The target is a bacterial methionine--tRNA ligase.

Target sequence: MRPLRHGERNRRPNAVENENPEPQPDGAPEEKPEPKKVEKQQITIGKFMNVDLRVAVILVAEPVEGADKLLRLEVDLGEDEPRQIVAGIALAYTPEQLLGRRIIVVANLKPITLKGVESRGMLLAADLDGAPTLATFEGDVPPGTPVH

Starting binder sequence: GIEKEFEKLEKDVKEGLSKGDVYASSPAYQQELKNLIAQLEELKARAIEKGADQDLINEIEYYKYLLSLFEDDPQ

Every structure and every effect on binding described here is predicted by computation rather than measured.

Ser18→Thr + Ala24→Ser + Phe70→Trp may, by prediction, make the binder far less potent at binding than the starting design. At the start, binder Ser18 rests against target Thr113, and the backbones of binder Ser18 and Ala24 hydrogen-bond to those of target Gly116 and Gly66, respectively. Binder Phe70, in helix 3, sits among target Ala67, Leu70, Leu114 and Lys115. The edited binder cannot be placed reliably. All three side chains grow, so crowding is plausible, but no single edit can be blamed.

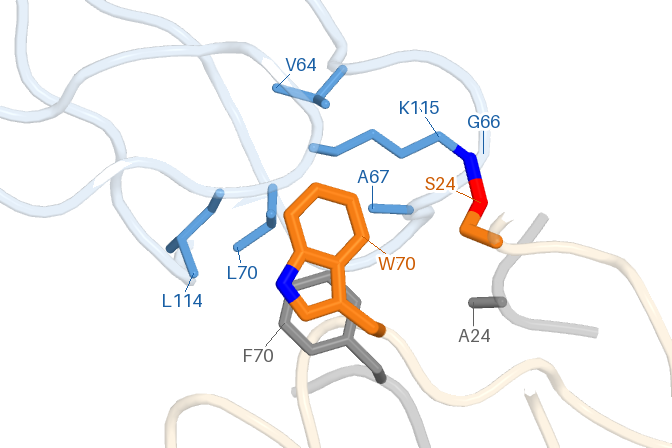
Phe70→Trp and Ala24→Ser near target Gly66, Ala67, Leu70, Leu114 and Lys115, with old side chains gray, new ones orange and target residues blue. The close-ups each come from a single predicted structure, whose polar contacts are dashed; the text counts only contacts that most of the models share.

Relative to the starting design, Gln31→Arg seems to leave predicted complex formation about the same. Neither side chain keeps contact with the target from this helix 2 position, so the added charge apparently has no partner. The edit is not kept.

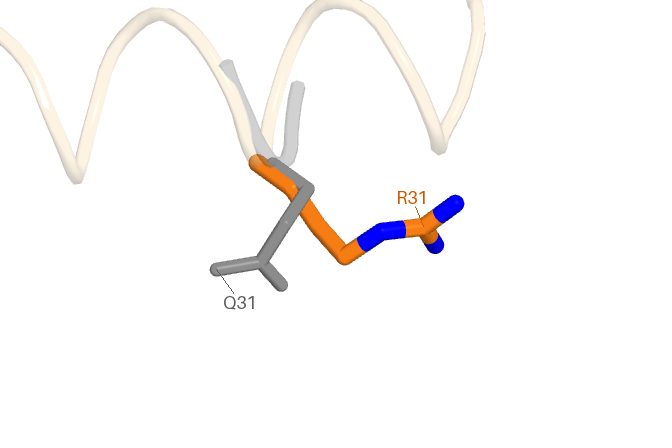
Gln31→Arg, with no target residue close enough to draw.

According to the prediction, the Lys19→Leu + Tyr62→Glu design binds far worse than the start. Beforehand, the loop backbone at binder Lys19 hydrogen-bonds to target Lys115, while Tyr62 in helix 3 grazes target Leu109, Ile112 and Met122. Afterward, no dependable binding arrangement emerges. A carboxylate beside those nonpolar residues could be costly, though its effect cannot be separated from the loop edit.

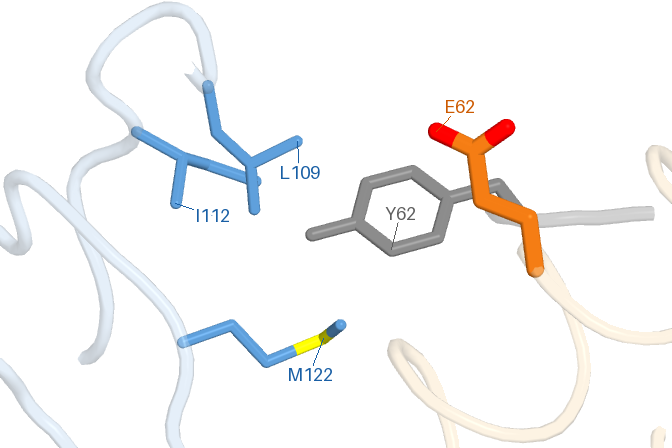
Tyr62→Glu beside target Leu109, Ile112 and Met122.

Ser18→Gly + Gln54→Met is expected to leave the binder about as potent at binding as the start. Binder Gly18 gives up the packing against target Thr113 but keeps the bond to Gly116, which needs only the backbone. In helix 3, Gln54 skims target Glu39 and Gln41, whereas Met54 settles against Val38. The loss and gain may offset each other, and neither edit is kept.

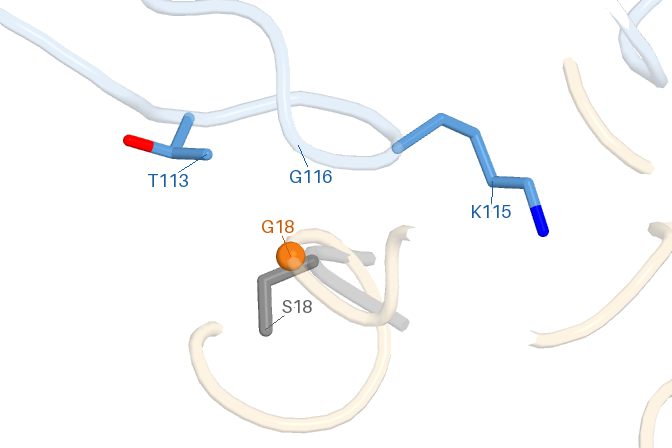
Ser18→Gly with target Thr113, Lys115 and Gly116.

Compared with the start, Leu17→Arg + Val22→Leu seems to strongly disfavor the modelled complex. Binder Leu17, in helix 1, lies against target Leu114 and shares a backbone hydrogen bond with Lys115. Arg17 reaches target Ile112 and Leu114 but bonds to the Thr113 backbone instead. In the loop, Leu22 loses the bond that Val22 makes to target Lys115. The binder shifts, gaining a bond from its Gly20 to target Lys115 while losing the contacts of its Ser18 and Lys19. Disruption of this backbone network is a likely cause.

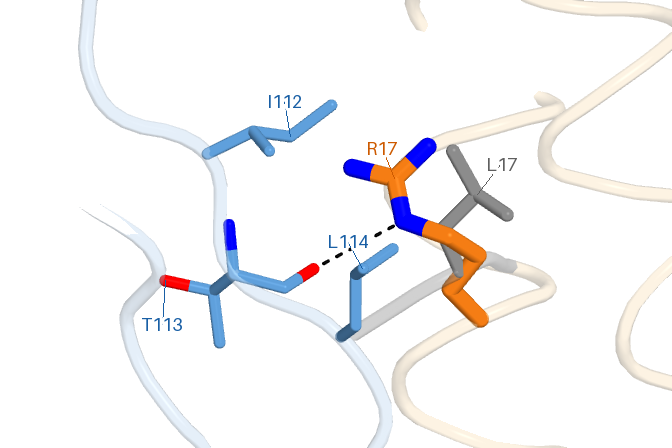
Leu17→Arg with target Ile112, Thr113 and Leu114.

The prediction has Leu17→Arg + Asp55→Glu + Tyr62→Phe binding far worse than the start. The binder docks differently, with Arg17 against target Ile112 and Leu114 but without the backbone bond to Lys115. In helix 3, Glu55 loses the faint contact of Asp55 with target Lys47, and Phe62 meets target Leu4 in place of the patch around Leu109. Both designs containing Arg17 fare badly, suggesting that a long, charged side chain suits this nonpolar site poorly, although neither isolates it.

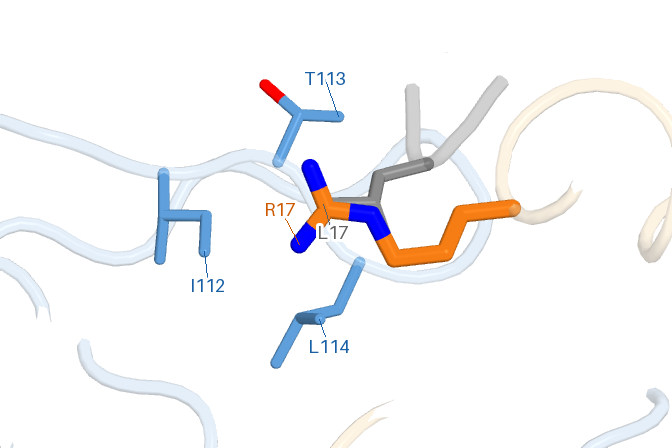
Leu17→Arg alongside target Ile112, Thr113 and Leu114.

Lys44→Ile may make the binder less potent at binding than the start, as computed. Neither residue at this helix 2 position holds a steady contact with the target. The binder shifts, but the contacts do not explain the decline.

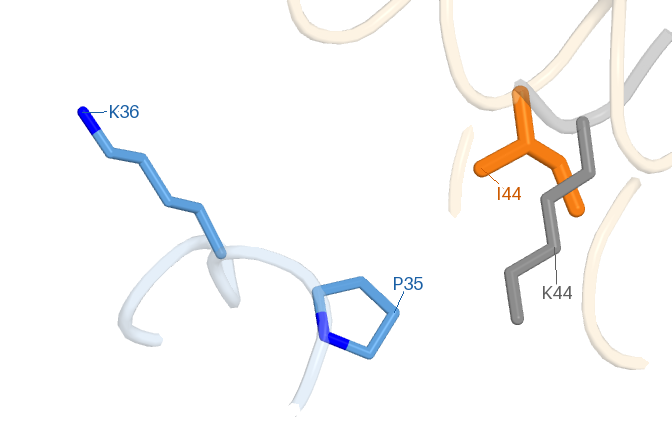
Lys44→Ile with target Pro35 and Lys36.

Relative to the start, Leu17→Gln + Tyr23→Trp + Tyr29→Lys appears to disfavor predicted complex formation. Polar Gln17 only brushes the target stretch from Thr113 to Gly116, where leucine packs and forms a backbone bond. Binder Trp23 lacks the tyrosine's hydrogen bond to target Glu65, and Lys29 in helix 2 loses a marginal contact with target Lys115. The binder moves, and its Ser18 and Lys19 lose their hold too. Losing the leucine may loosen this whole segment, though the other edits could contribute. The start remains the best design so far.

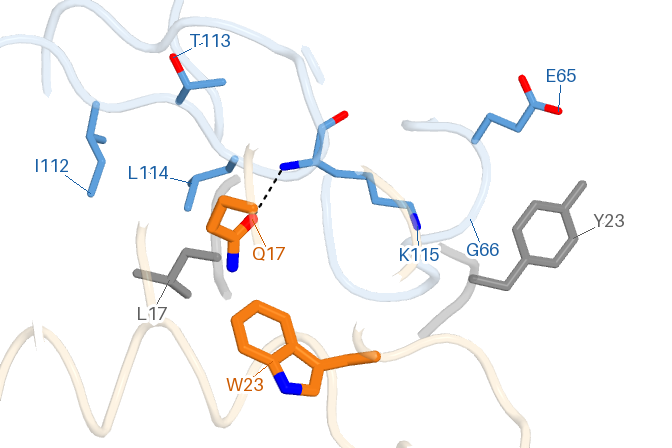
Leu17→Gln and Tyr23→Trp with target Glu65, Gly66 and Ile112 through Lys115.

According to the prediction, the Tyr23→Pro design binds better than the start. This binder loop position gives up its hydrogen bond to target Glu65, and proline only lightly touches target Gly66 and Lys115, so contacts alone do not explain the gain. Proline restricts backbone rotation and may hold the loop in a shape that helps its neighbors form their hydrogen bonds. The edit is carried forward.

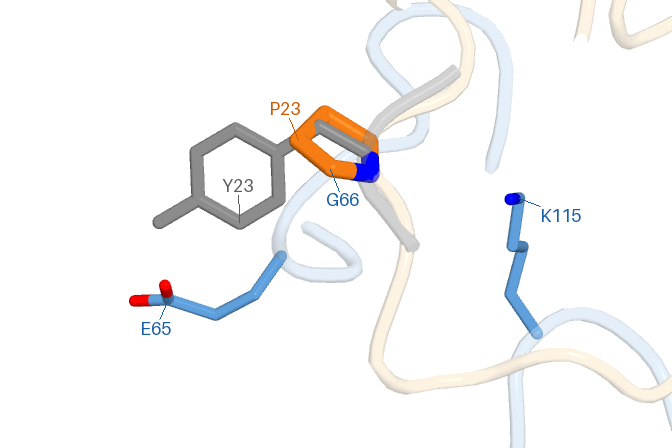
Tyr23→Pro with target Glu65, Gly66 and Lys115.

Ser18→Ala + Lys19→Arg is predicted to make the binder more potent at binding than the best design so far, the one carrying Pro23. At the end of helix 1, Ala18 keeps serine's packing against target Thr113 and its backbone bond to Gly116. As the binder shifts, it adds a backbone bond to Thr113. Binder Arg19 bonds to target Lys115 through its backbone, just as lysine does. Alanine's preference for helices may help seat this segment, but the edits are not tested apart. Both are carried forward.

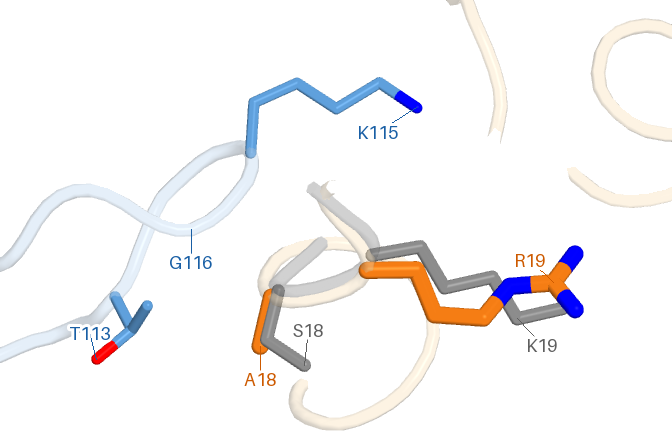
Ser18→Ala and Lys19→Arg with target Thr113, Lys115 and Gly116.

Relative to the best design so far, Gly16→Val + Ala24→Asp + Phe70→Val seems to favor the computed complex. Binder Asp24 keeps the backbone bond to target Gly66 and adds packing against Ala67 and a salt bridge with Lys115. The smaller Val70 retains only target Lys115 among phenylalanine's partners, and position 16 in helix 1 has no steady contact before or after.

The binder shifts again. Its Ile48 regains target Val38 and its Ser68 regains a backbone bond to target Lys69, both contacts of the starting design. Binder Ala18 loses its bond to target Thr113, and binder Arg19 and Tyr29 let go of target Lys115. The new charge pair is a plausible source of the gain, though no edit is isolated. All three are carried forward.

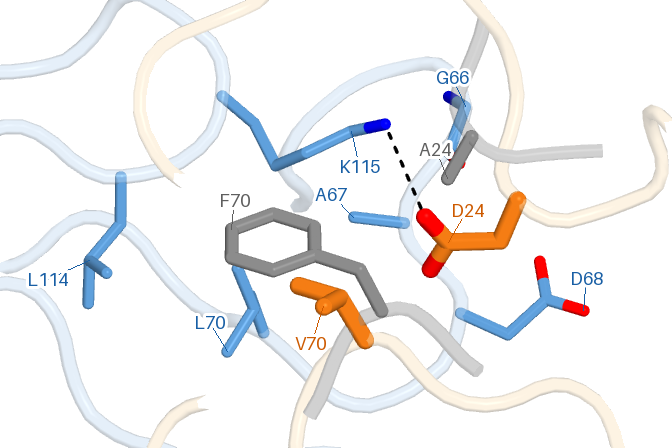
Phe70→Val and Ala24→Asp with target Gly66, Ala67, Asp68, Leu70, Leu114 and Lys115.

By prediction, the Tyr65→Phe + Asp72→Leu design binds about as well as the best design so far. Neither original residue has a steady target contact. Phe65, in helix 3, now lies against target Leu4 and Arg5, and Leu72, in the binder's tail, grazes target Asp68. With a shift, binder Arg19 regains its bond to target Lys115, while binder Asp24 trades its salt bridge for a bond to the backbone of target Asp68, bringing two negative charges close. Binder Leu69 leaves target Gly88, and binder Asp73 loses its salt bridge with target Lys69. These exchanges may cancel, and the edits are dropped.

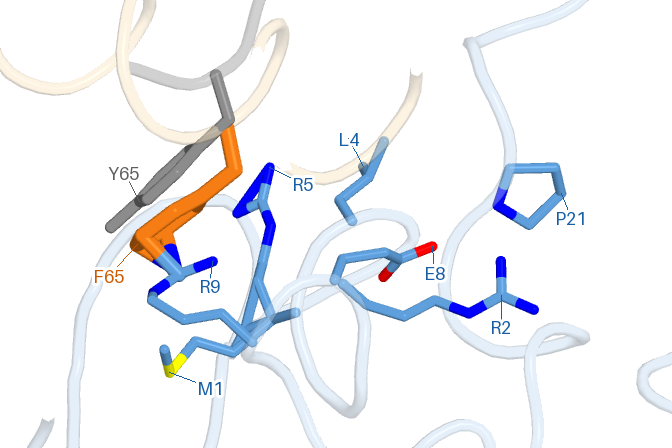
Tyr65→Phe with target residues including Arg2, Leu4, Arg5 and Arg9.

Lys8→Ala + Lys50→Ala may leave predicted binding potency level with the best design so far. These positions in helices 1 and 2 have no lasting target contact as lysine or alanine, so their charges appear dispensable for the interface. Neither edit is kept.

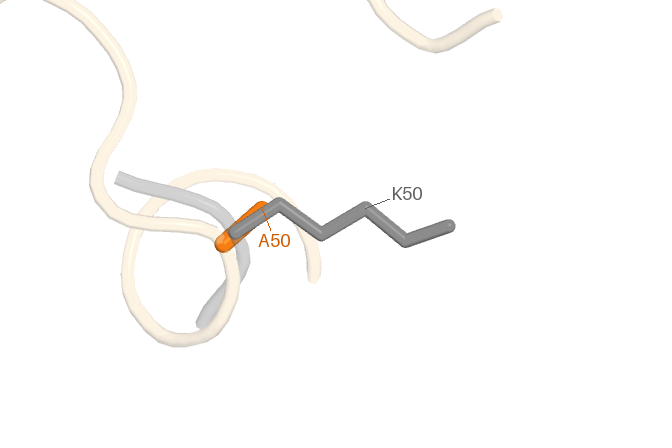
Lys50→Ala, with no target residue near enough to show.

Against the best design so far, Leu17→Met seems to disfavor modelled complex formation. Binder Met17 preserves the packing against target Leu114 and the backbone bond with Lys115, and even reaches Ile112, so lost contacts are not the explanation. Branched leucine may fit more snugly, or the more flexible methionine may cost more to hold still. This single edit gives the most direct evidence for keeping Leu17.

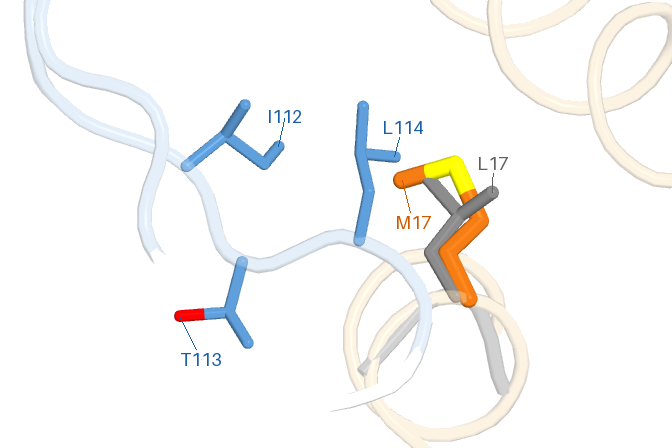
Leu17→Met with target Ile112, Thr113 and Leu114.

According to the prediction, Asp72→Leu alone binds much like the best design so far. The leucine brushes target Asp68, where aspartate has no steady contact. The binder shifts, its Asp24 again bonds to the backbone of target Asp68 near that residue's like charge, and both salt bridges and the packing against target Gly88 disappear. This rearrangement therefore does not require Phe65. The edit is not kept.

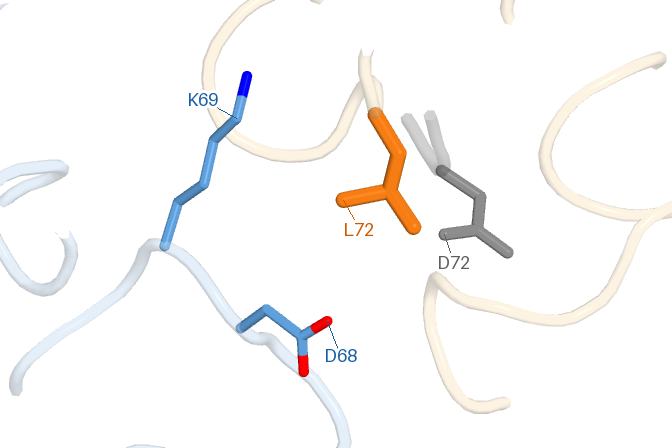
Asp72→Leu with target Asp68 and Lys69.

Ile37→Lys + Asp73→Pro is expected to leave binding about as potent as in the best design so far. Position 37 in helix 2 has no steady target contact either way. In the tail, Pro73 replaces the salt bridge to target Lys69 with packing against the same residue. Binder Asp24 gains a bond to the backbone of target Asp68, and binder Leu69 loses target Gly88. The tail's charge pair looks replaceable, but neither edit is adopted.

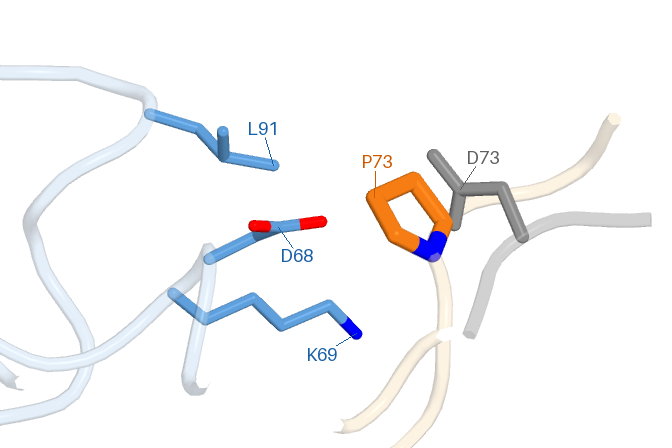
Asp73→Pro with target Asp68, Lys69 and Leu91.

Relative to the best design so far, Lys4→Ala seems to leave computed complex formation essentially unaffected. This position early in helix 1 does not steadily engage the target with either side chain, which fits the neutral result. Binder Lys4 stays.

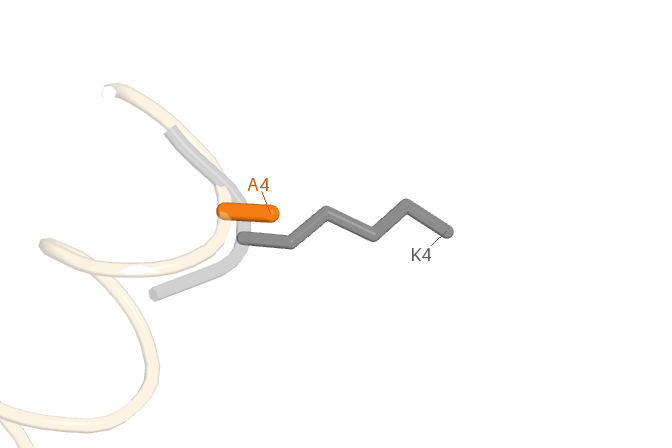
Lys4→Ala, with no target residue within drawing distance.

The prediction has Asp12→Glu + Tyr65→Phe + Asp72→Leu binding about the same as the best design so far. None of the three original residues holds a target contact, and neither does Glu12 in helix 1. Binder Phe65 skims target Met122, and Leu72 skims target Asp68 and Lys69. The rearrangement seen with Leu72 alone recurs, including the loss of both salt bridges, and binder Val70 now meets target Leu70. Phe65 has different neighbors in its two designs, suggesting that it has no settled site. The edits are not kept.

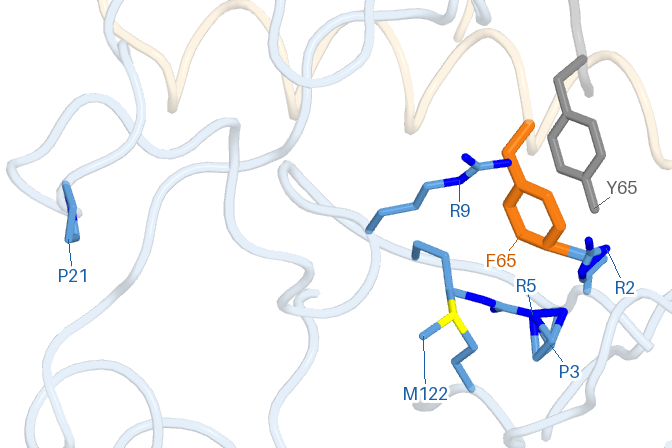
Tyr65→Phe with target residues including Arg5, Pro21 and Met122.

The best design overall carries Gly16→Val + Ser18→Ala + Lys19→Arg + Tyr23→Pro + Ala24→Asp + Phe70→Val. It is predicted to bind far better than the start, and its interface is modelled with confidence.

Final binder sequence: GIEKEFEKLEKDVKEVLARGDVPDSSPAYQQELKNLIAQLEELKARAIEKGADQDLINEIEYYKYLLSLVEDDPQ

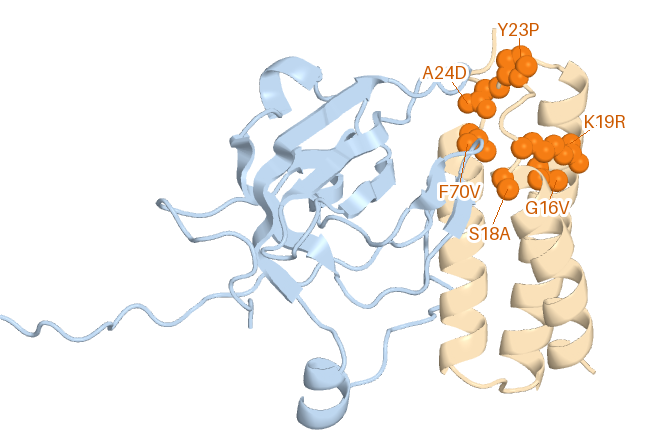
The whole final complex, with the target pale blue, the binder pale orange and the side chains that differ from the start as orange spheres.

The predictions favor a binder that grips the target's Thr113 to Gly116 stretch with the end of helix 1 and the following loop. Binder Leu17 packs against target Leu114 and binder Ala18 against target Thr113, while the backbones of binder residues 17, 18 and 22 hydrogen-bond to target Lys115 or Gly116. Leucine is preferred at 17 and proline at 23. Small alanine at 18 is favored together with Arg19. Acidic Asp24, which meets target Gly66, Ala67 and Lys115, is favored together with Val16 and Val70.

The rest of the interface pairs nonpolar binder side chains with the target: Ile48 with target Val38, Leu69 with target Leu70 and Gly88, and compact Val70 with target Lys115. Target Lys69 is held by the backbones of binder Ser68 and Glu71 and by a salt bridge from Asp73, although both of the interface's salt bridges can give way to other contacts with little predicted effect.

The predictions argue against methionine at binder position 17 and isoleucine at 44. Less certainly, because the edits come in groups, they discourage polar or charged residues at 17, a negative charge at 62, and enlarging 18, 24 and 70 together. Most edits away from the interface offer no predicted gain.